# Shaping a minibinder against a thioesterase

A phenylalanine on one of the target's strands sat between two parts of the starting binder, with a strand running alongside it and a helix leaning against its ring. The target was a 4-hydroxybenzoyl-CoA thioesterase from Gammaproteobacteria, and the binder had 89 residues. Every structure and outcome here was computed, not measured, with each design judged at its predicted interface.

Target: MITVRRKVLFGDCDPAGIVYTPRFSNFALEATHDALSDLFGGPAITTMQQRGFVTPVRAFNLEFLTPVTWDQELEIKVSVSRVGNQSFTLEVKAYLNPDQLAFTATITYVTLSVETKEKISLPEWLRSALSKSAAR

Starting binder: HELFKLTVRIGGLTLKIYVDENFVIVEIYRDKNNSVKHKSQFKLEDILKDNGYKYFDKDDELEFLFEIEHMFFEMFERASEYLYEEYFS

Predicted complex (target, then binder):
């Protein structure tokens, strides 16, 4: 889908310069929102709400591979790993450089109707867009 | 219906946070031999009340899933000190 660059800031780390582990979940989630915004051609959350659905997180998997400290820059690549009936999974790979993976994540979102407040099948336009992106 | 689950792997350790019926389970184990380093459980209802989720409605799946999502990331923050200490020690 897209590549996002994220500089690791002083505020992302403890005073010793080590990134707090939960902070990486924010990096991953923000990257997936940026990827969805790119896919939609507009702000992801606003677009989904205006089209009558929302996507809470159902599952979050994270694996740390290489320590990260401030003043490093992450190149974060987001891709579609699965398109289900009422859910989809995005994969996040964050690199310190082309050959060095810092962390990976998978995030599974479920689709719910704002009106009925129940799970719904992916809207067809969303399914089509995600499926085209996954077919690579 | 699967509820929110979180898995974090670092330095040969795995943290899992998930719901089993009415309980939230927090586990940390060493991958190599599945040695349990930590296990605790909490009543789901008690955690929701303690975190100030005043509008919980079990028939409103949208509100429930967002409240569970928020709770799990908060529990991840609380459990992360153990993972951090093991990973960087």
């Amino acid at each position: 889908m897209i590549t996002v660059r994220r500089k690791v800031l002083f505020g992302d780390c403890d005073p010793a310069g080590i990134v707090y582990t939960p902070r990486f979940s924010n990096f991953a989630l923000e990257a997936t929102h940026d990827a969805l915004s790119d896919l939609f051609g507009g702000p992801a959350i606003t677009t989904m709400q205006q089209r009558g659905f929302v996507t809470p997180v159902r599952a979050f998997n994270l694996e740390f591979l290489t320590p990260v400290t401030w003043d490093q820059e992450l190149e974060i690549k987001v891709s579609v790993s699965r398109v289900g009936n009422q859910s989809f999974t995005l994969e996040v790979k964050a690199y310190l450089n082309p050959d060095q993976l810092a962390f990976t994540a998978t995030i599974t979102y479920v689709t719910l109707s704002v009106e009925t407040k129940e799970k719904i099948s992916l809207p067809e336009w969303l399914r089509s867009a995600l499926s085209k992106s996954a077919a690579r | 219906h699967e509820l929110f689950k979180l898995t974090v792997r670092i330095g040969g350790l795995t943290l899992k946070i998930y719901v089993d019926e009415n309980f939230v389970i927090v586990e940390i184990y060493r991958d190599k031999n599945n040695s349990v380093k930590h296990k605790s459980q909490f009543k789901l209802e008690d955690i929701l009340k303690d975190n100030g989720y005043k509008y919980f409605d079990k028939d409103d799946e949208l509100e429930f899933l967002f409240e569970i999502e928020h709770m799990f990331f908060e529990m991840f923050e609380r459990a992360s000190e153990y993972l951090y200490e093991e990973y960087f020690s």

That phenylalanine was target F60. The binder's first strand paired with the target backbone from R58 to F64, while its second helix stretched from target L112 and K117 across to P22. Each variant was built on the baseline, the best design up to that point. Substitutions always refer to the binder.

## R9E and F88W

With R9E and F88W, the modelled interface deteriorated. Binder E9 kept the strand's backbone hydrogen bonds but put a negative charge beside target E63, a likely source of repulsion. Binder W88 met target I18, as the phenylalanine had.

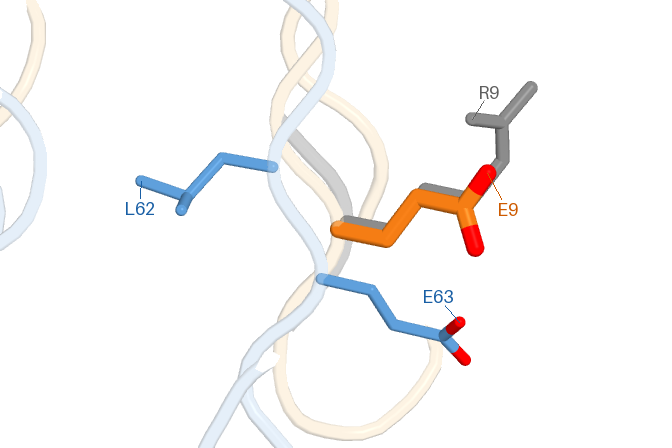
R9E near target L62 and E63, with the old side chain gray, the new one orange and target residues blue. Only one of the repeated predictions is pictured each time, with dashes for its possible hydrogen bonds; the discussion ignores those that don't recur across predictions.

## L6Q and F66I

The pairing of L6Q and F66I was computed to be unfavorable. On the binder's strand, polar Q6 only grazed target F60, which leucine had rested against. On its helix, I66 lost the ring's hold on target V54 and P56. Either loss of nonpolar contact could have mattered.

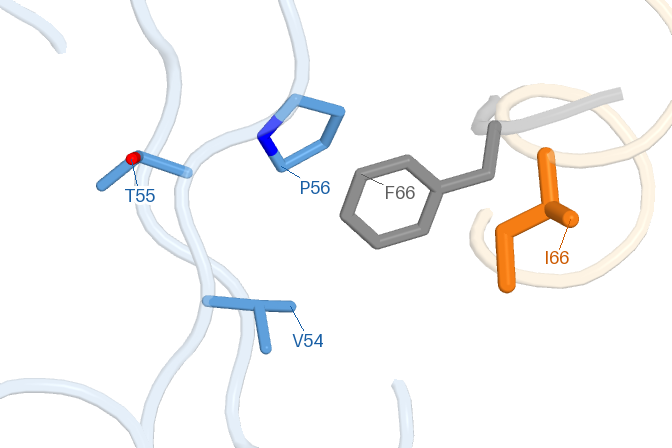
F66I with target V54, T55 and P56.

## V8S and Y87F

Introducing V8S and Y87F made the modelled interface deteriorate sharply. Binder V8 had touched target L62 and F64, but the small, polar serine reached only L62. Binder position 87 had no lasting contact before or after, so suspicion fell on the serine.

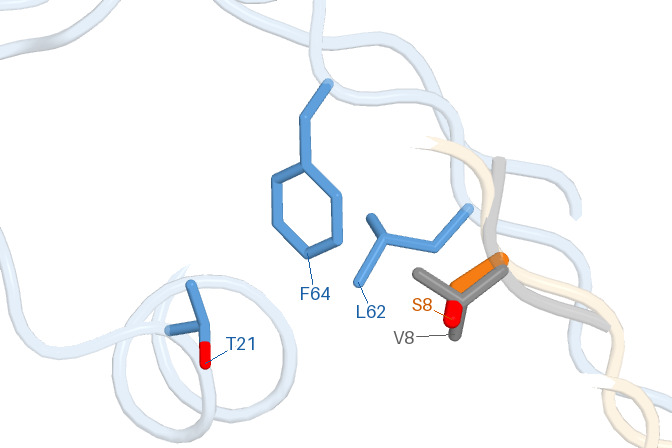
V8S with target T21, L62 and F64.

## T7N and V8M

Next, T7N with V8M was computed to be unfavorable. Binder N7 preserved threonine's hydrogen bonds, including the one to target N61. Binder M8 reached target T21 but let go of F64, and binder F76 slipped off target T21 and P22. Length alone apparently did not suffice at position 8.

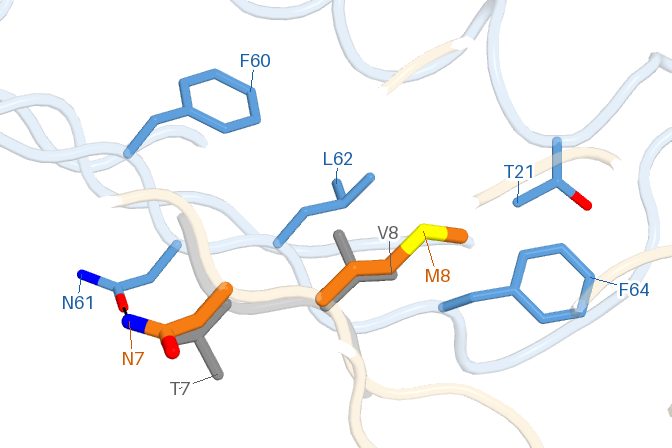
T7N and V8M with target T21, F60, N61, L62 and F64.

## R9F and E61I

R9F and E61I together were computed to be strongly unfavorable. Binder F9 retained the strand pairing but offered no positive charge to target E63. Binder I61 lacked glutamate's hydrogen bonds to the backbone of target K117 and K119, and its helix neighbor at position 62 lost target L112 and K117. The separate effects could not be untangled.

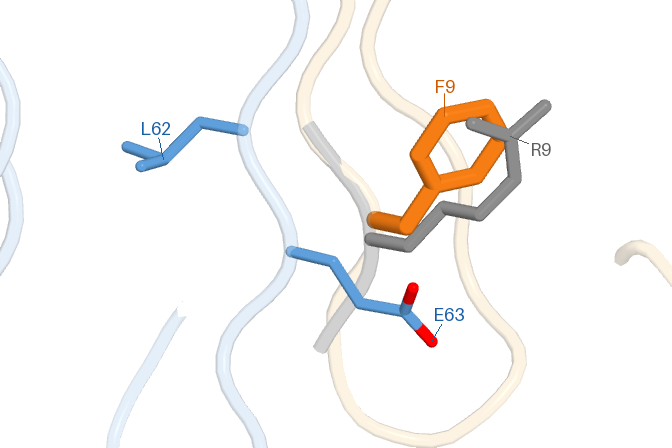
R9F beside target L62 and E63.

## L6Q and F66L

The modelled interface deteriorated under L6Q and F66L. Binder L66 held target P56 but missed V54, perhaps for want of a broad ring. Binder Q6 again hardly met target F60, and since it accompanied both aliphatic replacements at 66, it could have explained both results.

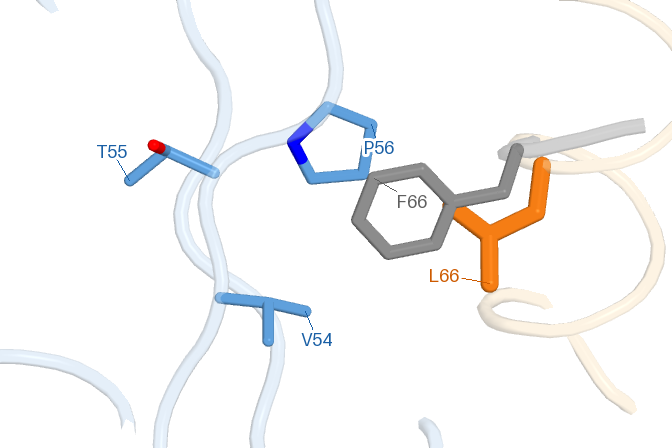
F66L with target V54, T55 and P56.

## V8F and L65M

With V8F and L65M, the modelled interface improved, and both entered the baseline. Binder F8 kept target L62 and F64 and added T21, suggesting that a ring could span a pocket that serine and methionine had only partly covered. On the binder's helix, M65 kept leucine's contacts with target P56 and L112; its own contribution was unclear.

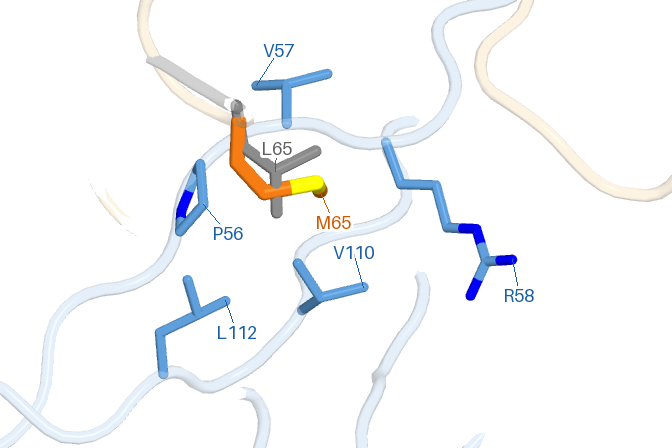
L65M among target P56, V57, R58, V110 and L112.

## E61D and F73Y

Combining E61D with F73Y was computed to be unfavorable. The shorter binder D61 lost glutamate's hydrogen bonds and scarcely reached target K117. Binder Y73 kept target L29 and F60 but lost S25, and its hydroxyl may have suited this largely nonpolar patch poorly.

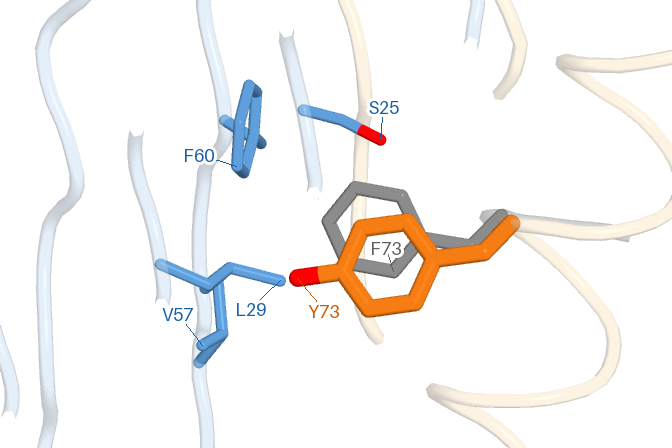
F73Y with target S25, L29, V57 and F60.

## R9K and E61Y

R9K with E61Y left the modelled interface essentially unchanged, and neither was kept. Binder K9 remained positive, though it lacked the salt bridge that arginine made to target E63 in this baseline. Binder Y61 traded hydrogen bonds for packing against target L112 and K119. Those polar links therefore appeared replaceable.

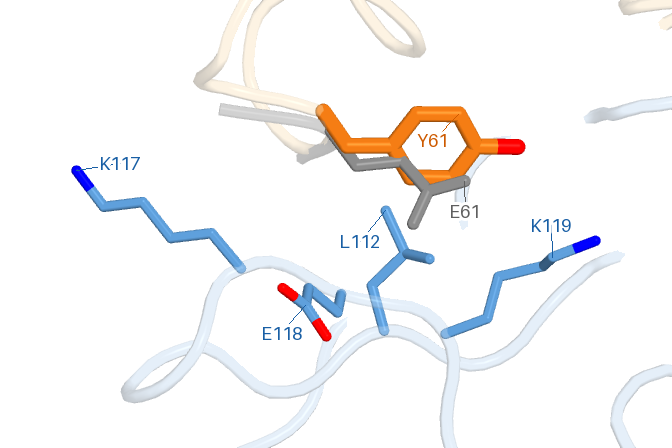
E61Y with target L112, K117, E118 and K119.

## L6V, R9K and D60Y

The trio L6V, R9K and D60Y was computed to be unfavorable. Binder V6 still touched target F60, and K9 behaved as before. Binder Y60 gave up aspartate's salt bridge to target K117, while neighboring binder E61 lost its hold on target K117 and K119. Loosening at this loop was a plausible cause.

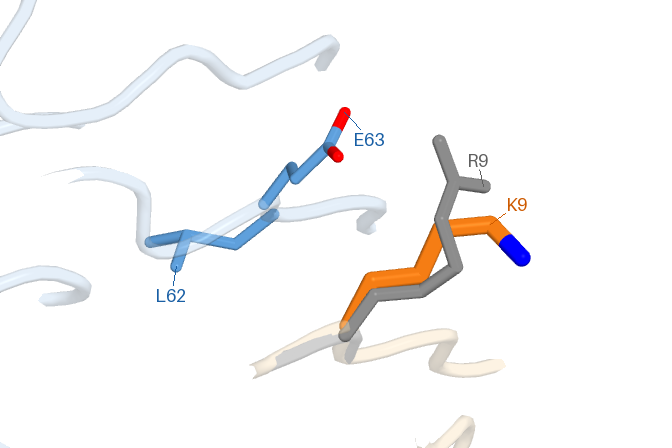
R9K beside target L62 and E63.

## L62N, F73Y and F76Y

Under L62N, F73Y and F76Y, the modelled interface deteriorated severely. Binder N62 kept target L112 but lost V54 and the backbone bond to K117. Binder Y73 merely brushed target L29, V57 and F60, although Y76 kept target P22 and added S25. Making the helix's nonpolar face more polar probably unsettled it.

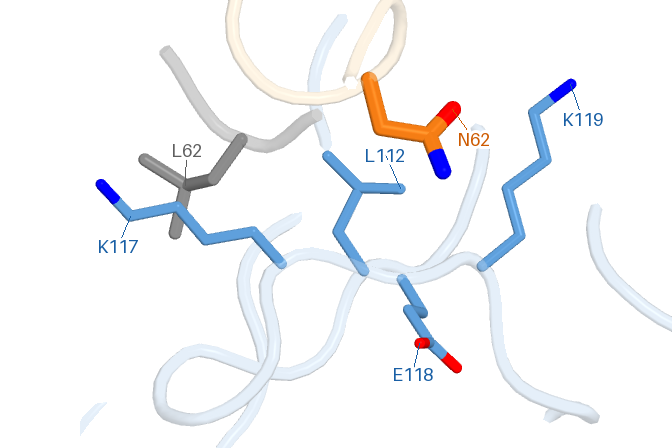
L62N with target L112, K117, E118 and K119, the old binder overlaid on the new pose.

## S80I and Y84L

S80I and Y84L were computed to be favorable and joined the baseline. Binder I80 added target T21 to serine's contact with P22. Binder L84 also settled against T21, giving up tyrosine's hydrogen bond to target D14. Nonpolar cover for this target helix apparently outweighed that bond.

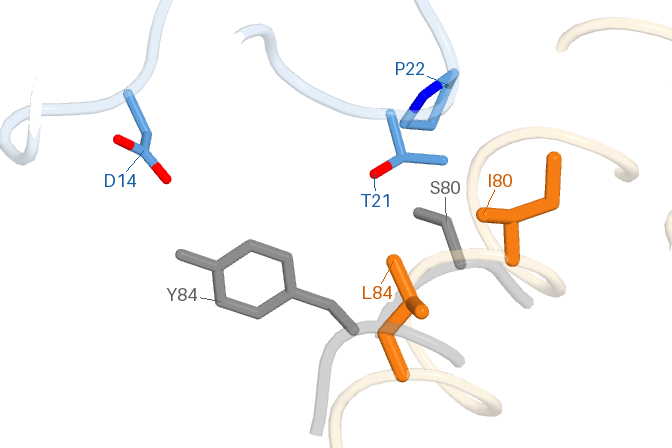
S80I and Y84L with target D14, T21 and P22.

## R9D and F66Y

For R9D with F66Y, the computed result was strongly unfavorable. The complex could not be placed reliably, so no new contacts could be read. An acid near target E63 and a hydroxyl near target V54 and P56 were possible culprits, judging only from the old positions.

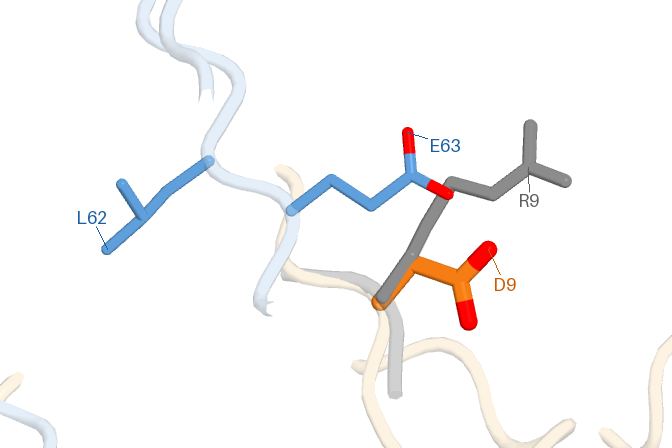
R9D with target L62 and E63.

## F4M, G11Y and L62V

The modelled interface improved with F4M, G11Y and L62V, and all were carried forward. Binder M4 kept the ring's contacts with target V57 and R58. Where glycine had made no lasting contact, binder Y11 lay against target F64 and hydrogen-bonded to the backbone of target L65. Binder V62 met target V54, L112 and K117, whereas leucine had by then shifted to V114 and K117. The added ring and the reseated helix may both have helped.

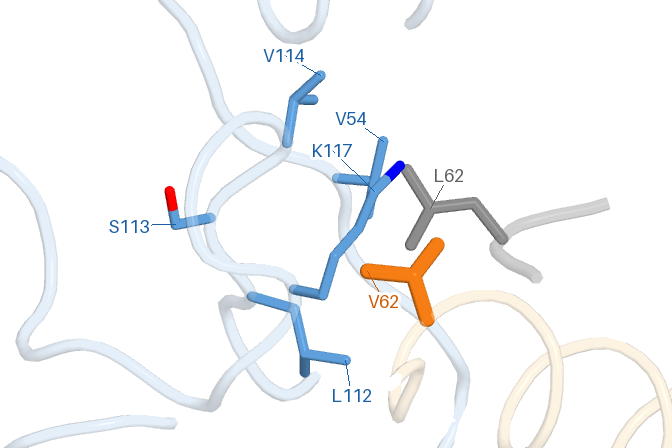
L62V with target V54, L112, S113, V114 and K117.

## E2I and E81N

E2I and E81N were computed to be about neutral, so the baseline stood. Binder I2 lost a backbone hydrogen bond to target R58. Binder N81 kept glutamate's hydrogen bond and packing with target Y20, suggesting that no charge was needed there.

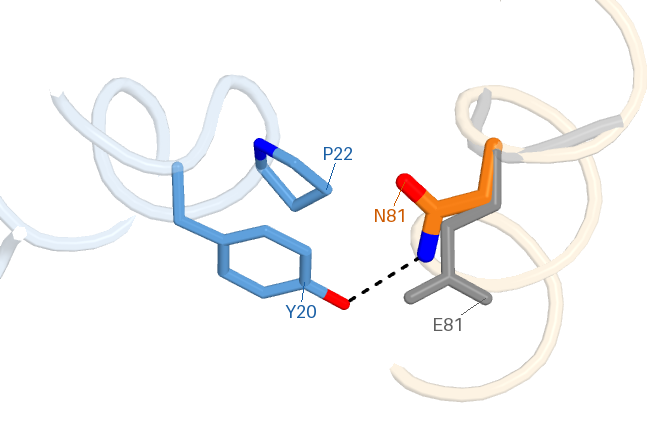
E81N near target Y20 and P22.

## L3V and E69Q

After L3V and E69Q, the modelled interface held roughly level, and neither was adopted. Binder position 3 only skimmed target R58 either way. Binder Q69 preserved the hydrogen bond to the backbone of target V57, which an amide could evidently supply.

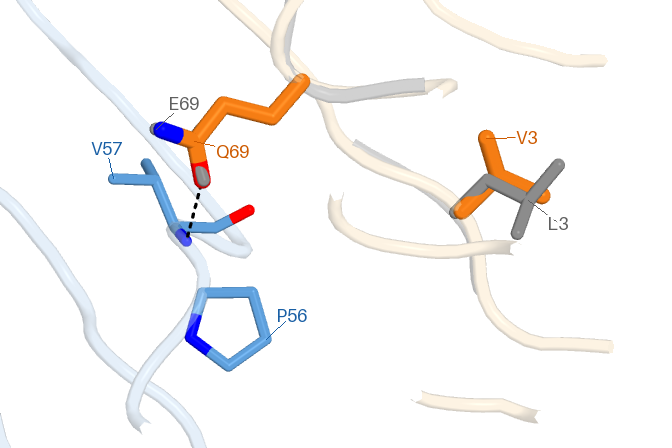
L3V and E69Q, with target P56 and V57.

## What this target wants from a binder

The best design carried F4M, V8F, G11Y, L62V, L65M, S80I and Y84L. Its interface was predicted with confidence and computed to be far more favorable than the starting one.

Final binder: HELMKLTFRIYGLTLKIYVDENFVIVEIYRDKNNSVKHKSQFKLEDILKDNGYKYFDKDDEVEFMFEIEHMFFEMFERAIEYLLEEYFS

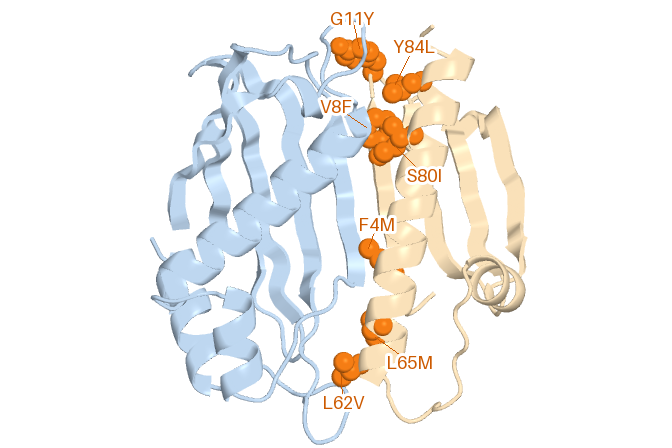
The final complex, with the target pale blue, the binder pale orange and side chains that differ from the start as orange spheres.

The predictions favored a binder strand paired with target R58 through F64 and flanked by nonpolar side chains: leucine at 6 against target F60, phenylalanine at 8 spanning target T21, L62 and F64, and tyrosine at 11 beside target F64. Binder position 9, facing target E63, fared best with a positive residue.

Along the binder's helix, they favored valine at 62 and methionine at 65 near target L112, phenylalanines at 66 and 73 over target P56 and F60 respectively, and aliphatic residues at 80 and 84 over target T21. Positions 69 and 81 supplied hydrogen bonds as either acids or amides.

The predictions argued against acids at binder position 9, polar residues at 6, 8 or 62, and tyrosine at 66 or 73. Because substitutions always came in groups, each of these preferences remained an inference.